Mutations in a minibinder against a bacterial blue copper protein

The target is a bacterial blue (type 1) copper domain-containing protein.

Target sequence: MAIVACSGGDKNAQQTSATQNDTAAAPATQNTGAATTAAGAAAPITGTIHEVKMIGDGQTYKFDPAKITIKKGDGIKWVMVSGGPHNVAFLNTPDAAKSQLSANMSSQMKELTSPMMMNPNETYTVSFANVPAGTYDYHCEPHAAMGMTGSVTVQ

Starting binder sequence: NKEELLEMIEEGAKEVGPELRGDFNLFTDWLLKSDLSMKQKMKLLRVFVKEYKKDLKKLRKKKRKANQ

In silico complex, binder last:
Amino acid sequence: MAIVACSGGDKNAQQTSATQNDTAAAPATQNTGAATTAAGAAAPITGTIHEVKMIGDGQTYKFDPAKITIKKGDGIKWVMVSGGPHNVAFLNTPDAAKSQLSANMSSQMKELTSPMMMNPNETYTVSFANVPAGTYDYHCEPHAAMGMTGSVTVQ
Amino acid sequence: NKEELLEMIEEGAKEVGPELRGDFNLFTDWLLKSDLSMKQKMKLLRVFVKEYKKDLKKLRKKKRKANQ
């Protein structure tokens, strides 16, 4: 009862005893307005955050590891290590998963596509909570033709 | 604008050298087809060339050491 959905920018009143609800329960308090009408609400990571490195040395461009299996509720943190620019763009995503995966991806350049990461140690983290079990292929757009591809299997 | 981007591509091809020009051409093909703004395309091209020049230096240095 305490929290009013429409009071995004205001602070005042009901802030002193923040609870866990401040995540998804922070009701659409987004500066993007109602445009964030993705079908699913962002689902926070409840499990393990797995690290995947994005590496390039002029000869080889890769995600490390290139294939990963995770459990529902896990997340993946992509880390820009070398050889940028790199990003993460999901390919041929099943319709059943698009809405939830999109809701779990912040700051998309375009559908299911992360921003470019250019500086060492930049990261991009995606929750796979509420994403259906299955295998989700992706690539780095600038380096796709050079073989920079990966996949995540959600169990 | 597009003319400026194409000039930058031509100059970048000279800078990356023959060792890496194949990959450079693959990158620029993607870049020209992408929906990115012209400003973003130019920025990504500059970053790509910078990284390739660094990699080229490392490859040539490694080759020199291997020949010692």

All structures and binding effects described here are computed predictions, and none has been measured.

The first variant is L44F, in the binder's helix 3, where Leu44 rests against target Pro85, Met116 and Met118. The predicted binding outlook is negative, so the starting design stays. The variant has no reliable pose to inspect, but a rigid ring may fit this patch less easily than leucine, at least in this version of the binder.

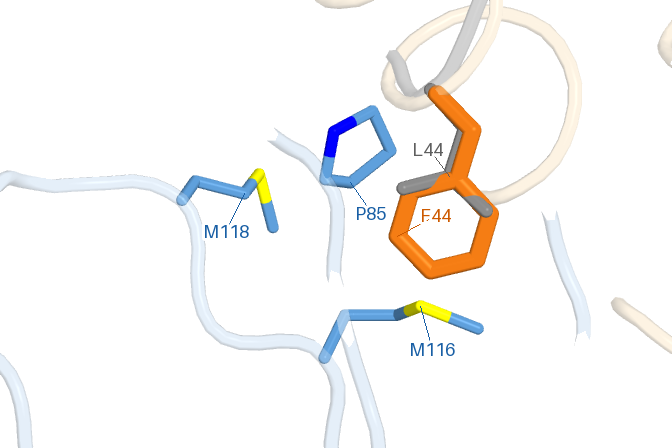
L44F laid onto the earlier pose, with the old side chain gray, the new one orange, and target Pro85, Met116 and Met118 blue. These views use one predicted model apiece and draw its polar contacts as dashes; the text follows the consensus of the predictions, so the two can differ.

W30H changes a helix 2 tryptophan that lies against target Met116, Glu141 and Pro142. With this mutation, the binder is predicted to rank far below the starting design. Its placement becomes uncertain. Histidine is smaller and more polar, and probably cannot cover the surface that tryptophan buries.

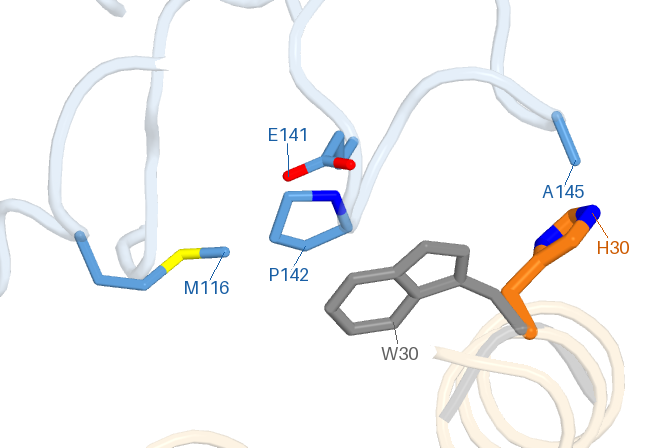
W30H laid onto the earlier pose, beside target Met116, Glu141, Pro142 and Ala145.

W30H/D55M pairs that mutation with one at Asp55 in helix 3, which touches target Asp57 and Gly58 and hydrogen-bonds to the Gly58 backbone. Computed binding is much lower, again with no dependable pose. Methionine's side chain cannot make that hydrogen bond, but W30H is so costly alone that the effect of D55M is unclear.

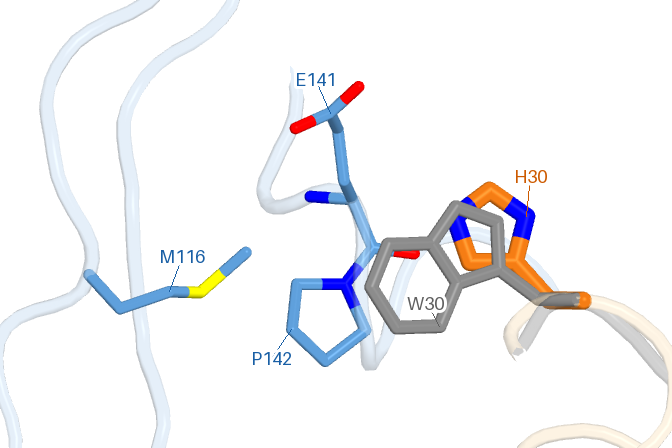
W30H from W30H/D55M, laid onto the earlier pose near target Met116, Glu141 and Pro142.

L26F enlarges a helix 2 leucine that contacts target Ala145 and Met146. Predicted affinity goes down sharply. No trustworthy complex emerges, so it is only an inference that the space beside these residues is too tight for a phenyl ring.

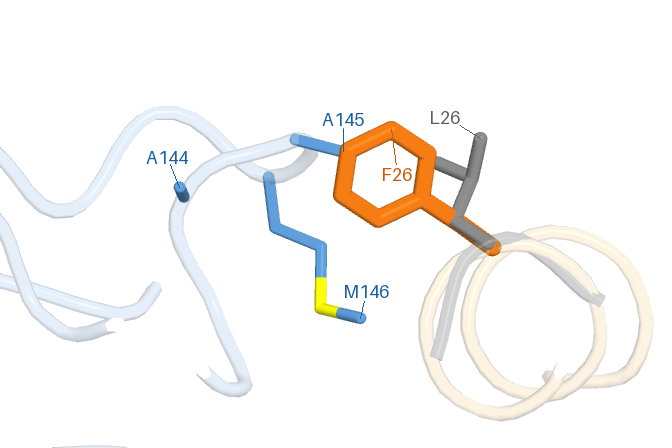
L26F laid onto the earlier pose, with target Ala144, Ala145 and Met146.

K43Q/F48E alters helix 3, where Lys43 touches target Met118 and Phe48 sits against target Pro85, His143 and Met146. Modelled with the target, this variant appears to be a much stronger binder and becomes the best design so far. Gln43 keeps the Met118 contact, while Glu48 touches Pro85 and hydrogen-bonds to His143. Giving the histidine a polar partner is a plausible reason for the gain, though the two mutations cannot be credited separately here.

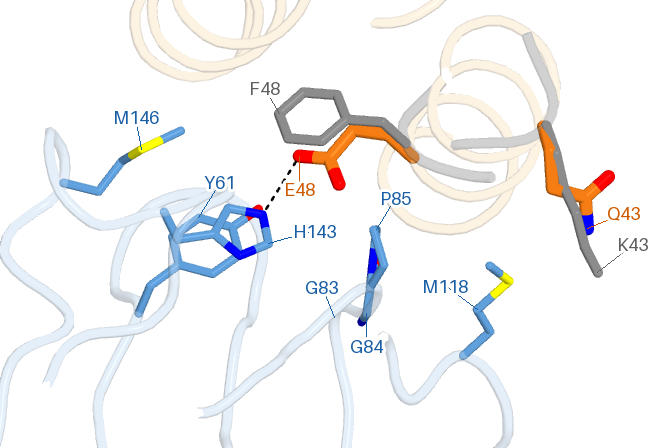
K43Q/F48E among target residues including Pro85, Met118, His143 and Met146.

F27W, made on that new design, replaces a helix 2 phenylalanine resting on target Pro142. The expected affinity is badly compromised. Trp27 reaches target Pro85 and Met146 as well as Pro142, but binder Asp23 trades Met146 for target Gly58 and Gln59. Binder Leu26 and Tyr52 also lose their packing against target Ala145 and Tyr61, respectively. The larger ring seems to gain its contacts by disturbing the rest of the interface.

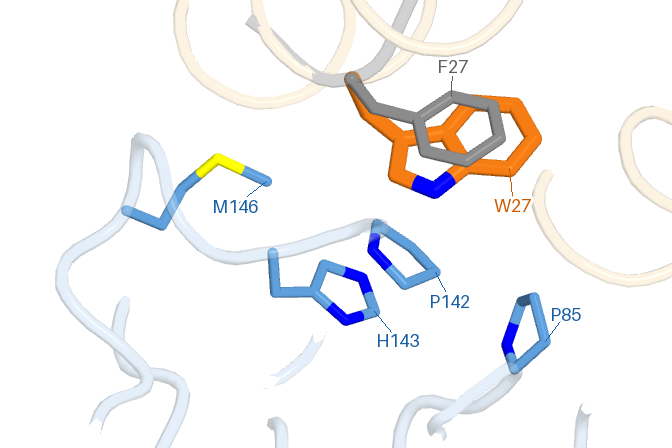
F27W with target Pro85, Pro142, His143 and Met146.

V47R changes a helix 3 valine that nestles against target Pro85 and Met118. The computed outlook for binding is strongly negative, and the variant cannot be placed reliably. A long, charged arginine is probably hard to accommodate on a nonpolar patch that suits a compact valine.

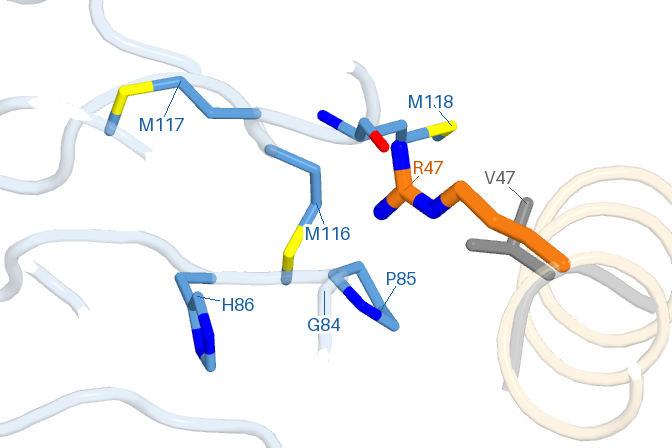
V47R laid onto the earlier pose, near target Pro85, His86, Met116 and Met118.

L26S/L59Q replaces two binder leucines: Leu26, against target Ala145 and Met146, and Leu59 in helix 3, against target Gln59. The variant is predicted to rank far below the best design so far. Both new side chains only graze their partners. Lost nonpolar packing is the likely cause, although each mutation's share is unknown.

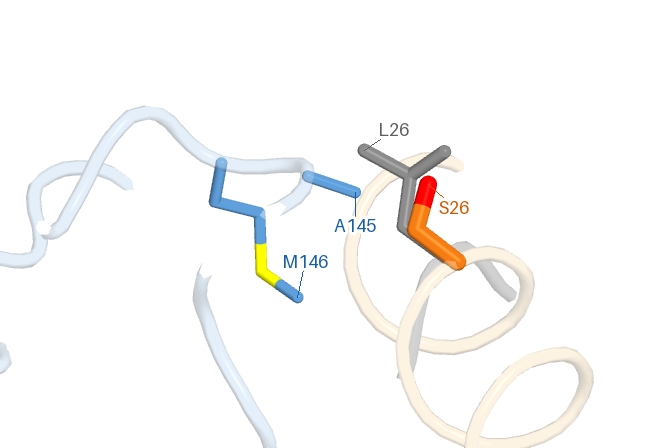
L26S from L26S/L59Q, with target Ala145 and Met146.

L36Y sits in the loop between binder helices 2 and 3, where Leu36 just brushes target Met109. Predicted binding is higher, and the mutation is carried forward. Tyr36 lies against target Met109, Lys110, Met116 and Glu141 and hydrogen-bonds to Glu141. Elsewhere, binder Glu48 adds packing against target His143, while binder Trp30 loses Met116. Tyrosine probably fills underused space, offering its ring to the methionines and its hydroxyl to the carboxylate.

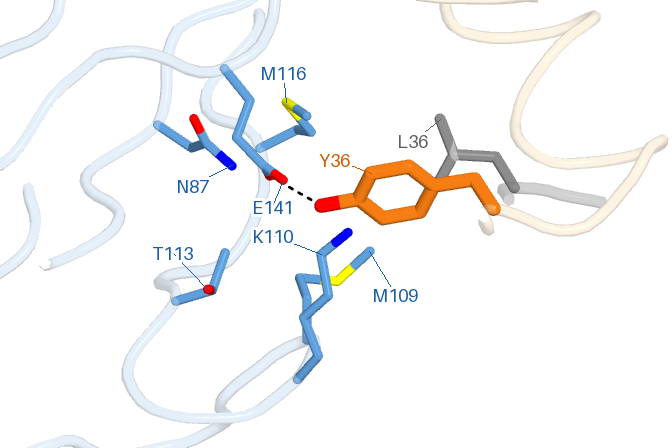
L36Y with target residues including Met109, Lys110, Met116 and Glu141.

E48L replaces the binder glutamate that touches target Pro85 and His143 and hydrogen-bonds to the histidine. Predicted affinity drops steeply. Leu48 keeps only Pro85, although binder Trp30 regains target Met116. This single mutation supports the idea that position 48 needs a polar partner for His143, which neither leucine nor the original phenylalanine supplies.

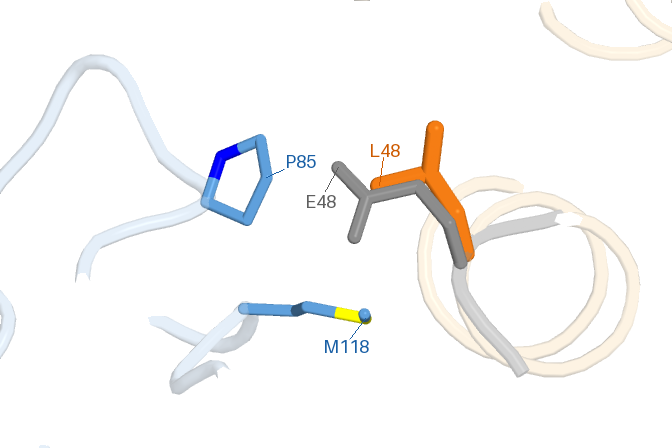
E48L with the old binder laid onto the new pose, beside target Pro85 and Met118.

L59S changes binder Leu59, which at this stage makes only light contact with target Gln59. In the model, the variant looks like a much weaker binder. Ser59 has no stable target contact, and binder Tyr52 loses its packing against target Tyr61. These small changes hardly explain so large a drop. Serine's lower helix propensity may contribute.

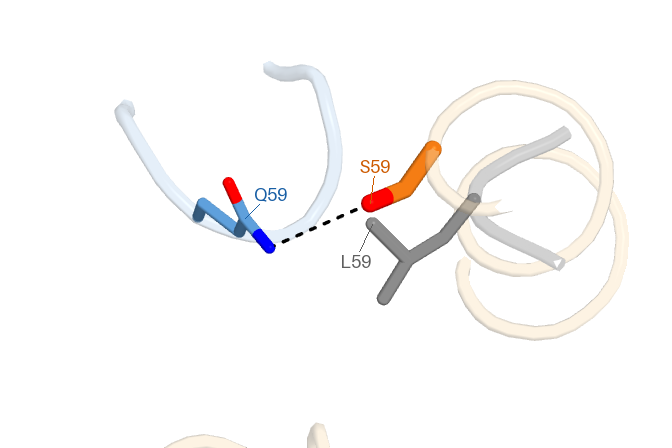
L59S beside target Gln59.

D35P/E51I changes Asp35 in the binder's loop, which forms a salt bridge with target Lys110, and Glu51 in helix 3, which touches target Gly83. Together they give a severely reduced predicted affinity. Pro35 touches Lys110 without the charge pairing, and Ile51 meets target Gly83 and Gly84. Binder Tyr36 and Glu48 lose packing against target Met116 and His143, respectively, suggesting that the disturbance spreads beyond the mutated sites.

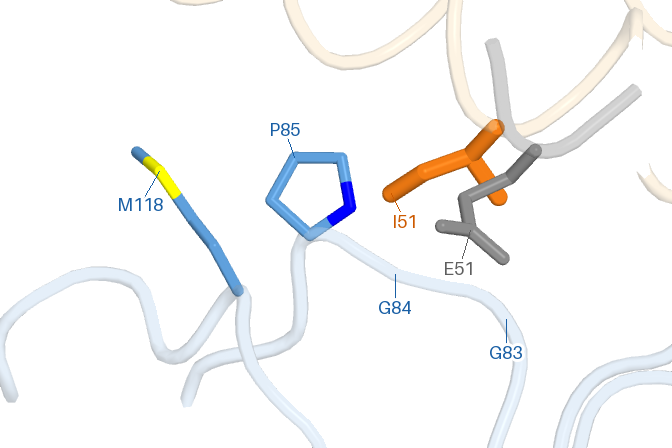
E51I from D35P/E51I, with target Gly83, Gly84, Pro85 and Met118.

F27W is now tried in the design carrying Tyr36, with binder Phe27 still resting on target Pro142. Its predicted binding outlook is strongly negative. This time there is no reliable pose, and the two results together suggest that tryptophan is too bulky here.

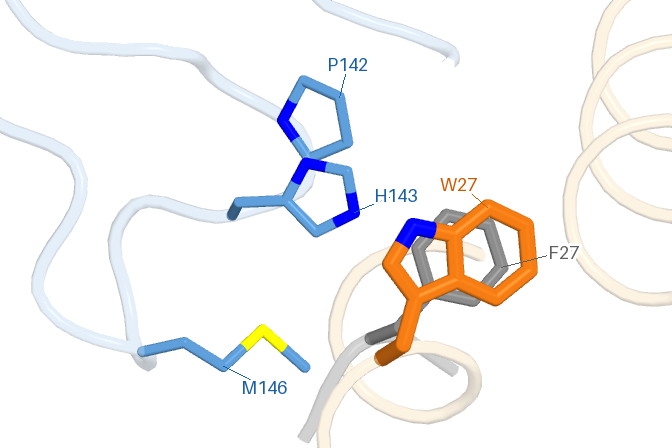
F27W with target Pro142, His143 and Met146.

Y52L replaces a helix 3 tyrosine that lies against target Tyr61 and hydrogen-bonds to it. The variant is predicted to rank above the best design so far and takes its place. Leu52 contacts target Gly58 instead, and binder Glu48 loses its packing against target His143 but keeps the hydrogen bond. The contacts do not readily explain the gain. Perhaps the smaller side chain settles more comfortably against the Gly58 loop.

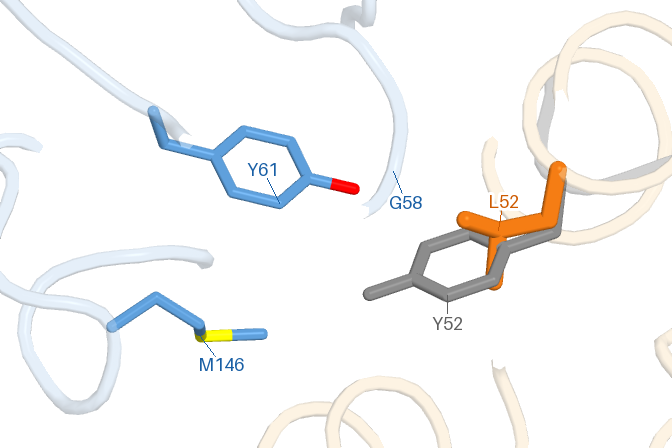
Y52L with target Gly58, Tyr61 and Met146.

D35P alone replaces the binder aspartate paired with target Lys110. Computed binding holds about steady, and the mutation is not kept. Pro35 touches Lys110, while binder Tyr36 stops doing so. The salt bridge therefore seems dispensable. The earlier D35P/E51I loss more likely reflects E51I or the combination, though that variant also differs at position 52.

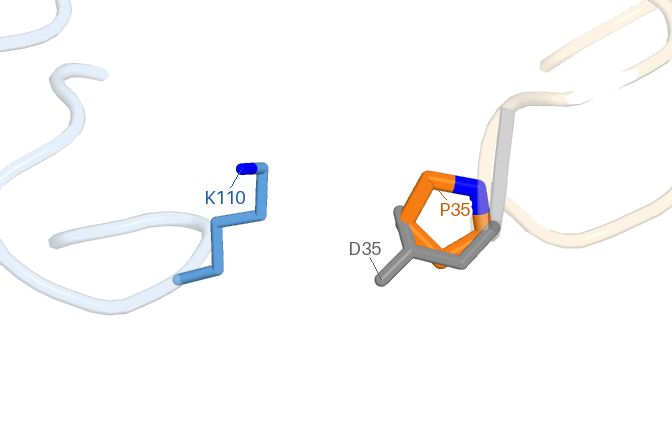
D35P beside target Lys110.

Q40N/L52Y shortens Gln40 in helix 3, which grazes target Met109, and returns tyrosine to position 52, where leucine touches target Gly58. Predicted affinity goes down. Asn40 makes no lasting contact. Tyr52 touches Gly58 and recovers its packing and hydrogen bond with target Tyr61, and binder Glu48 gains packing against target Pro85 and His143. The added contacts bring no net benefit, which fits a preference for Leu52, although Q40N may contribute.

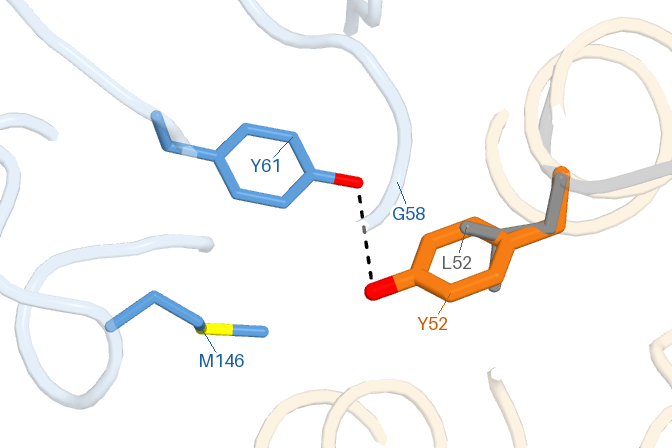
L52Y from Q40N/L52Y, with target Gly58, Tyr61 and Met146.

D23Q changes a helix 2 aspartate that touches target Met146. The modelled variant seems no different as a binder, so Asp23 stays. Gln23 keeps Met146, touches target Gln59 and hydrogen-bonds to its backbone. The new bond may do little more than replace bonds to water.

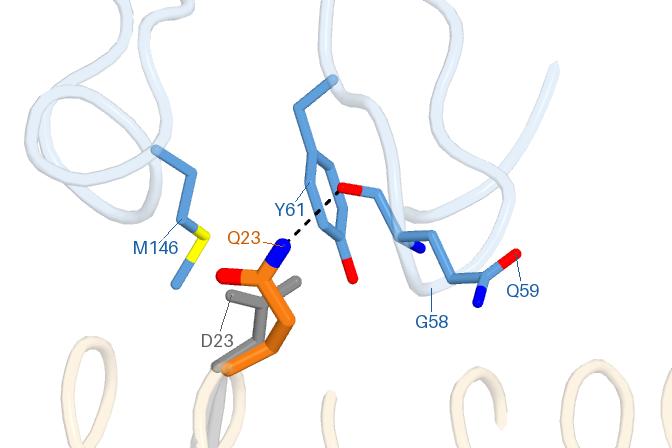
D23Q with target Gly58, Gln59, Tyr61 and Met146.

L44Y revisits the binder leucine lying against target Pro85, Met116 and Met118. Expected affinity is roughly conserved, and Leu44 stays. Tyr44 holds both methionines but gives up Pro85. A ring can evidently fit here, so the L44F result may reflect either the earlier surrounding sequence or phenylalanine's lack of a hydroxyl.

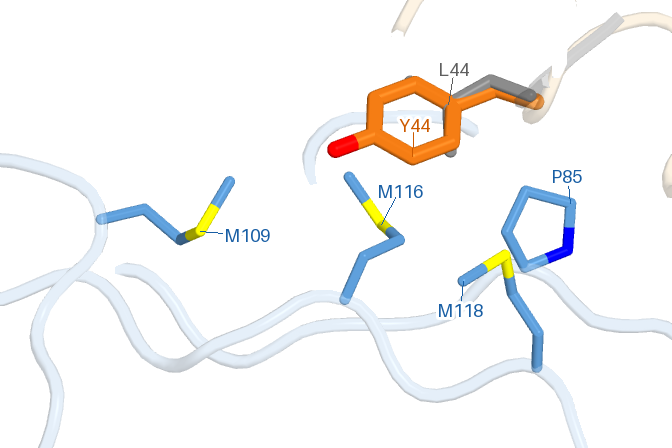
L44Y with target Pro85, Met109, Met116 and Met118.

Q40F replaces the binder glutamine that lightly touches target Met109. The predicted binding outlook is neutral, and Gln40 stays. Phe40 lies against target Met109, Met116 and Met118. Aromatic rings generally pair well with methionine, so the contacts leave the lack of improvement unexplained.

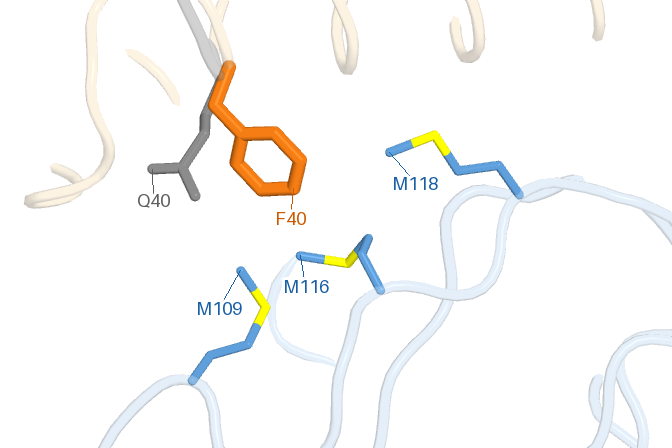
Q40F with target Met109, Met116 and Met118.

The best design overall is L36Y/K43Q/F48E/Y52L. It is predicted to bind far better than the starting design, and its interface is modelled with confidence.

Final binder sequence: NKEELLEMIEEGAKEVGPELRGDFNLFTDWLLKSDYSMKQKMQLLRVEVKELKKDLKKLRKKKRKANQ

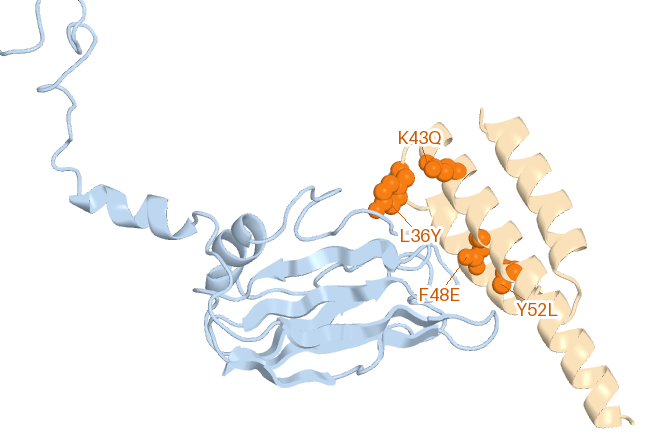
The final complex, with the target pale blue, the binder pale orange and the L36Y/K43Q/F48E/Y52L side chains as orange spheres.

The predictions favor a binder that covers the methionines and prolines of the target's loops with well-sized nonpolar side chains. In helix 2, that means Leu26 against target Ala145 and Met146, Phe27 on Pro142, and the broad ring of Trp30 across Met116, Glu141 and Pro142. In helix 3, Leu44 and Val47 cover target Pro85 and Met118, while Leu52 and Leu59 meet target Gly58 and Gln59.

They also favor specific polar partners: glutamate at binder position 48 for target His143, and tyrosine at 36, which combines nonpolar packing with a hydrogen bond to target Glu141. Binder Gln43, Glu51 and Asp55 are reasonable to retain, though none is tested alone.

The predictions argue against larger rings at binder positions 26 and 27, histidine at 30, arginine at 47, a nonpolar residue at 48 and serine at 59. Extra contacts at positions 23 and 40 bring no computed gain, and at 52 leucine is favored even at the cost of a hydrogen bond.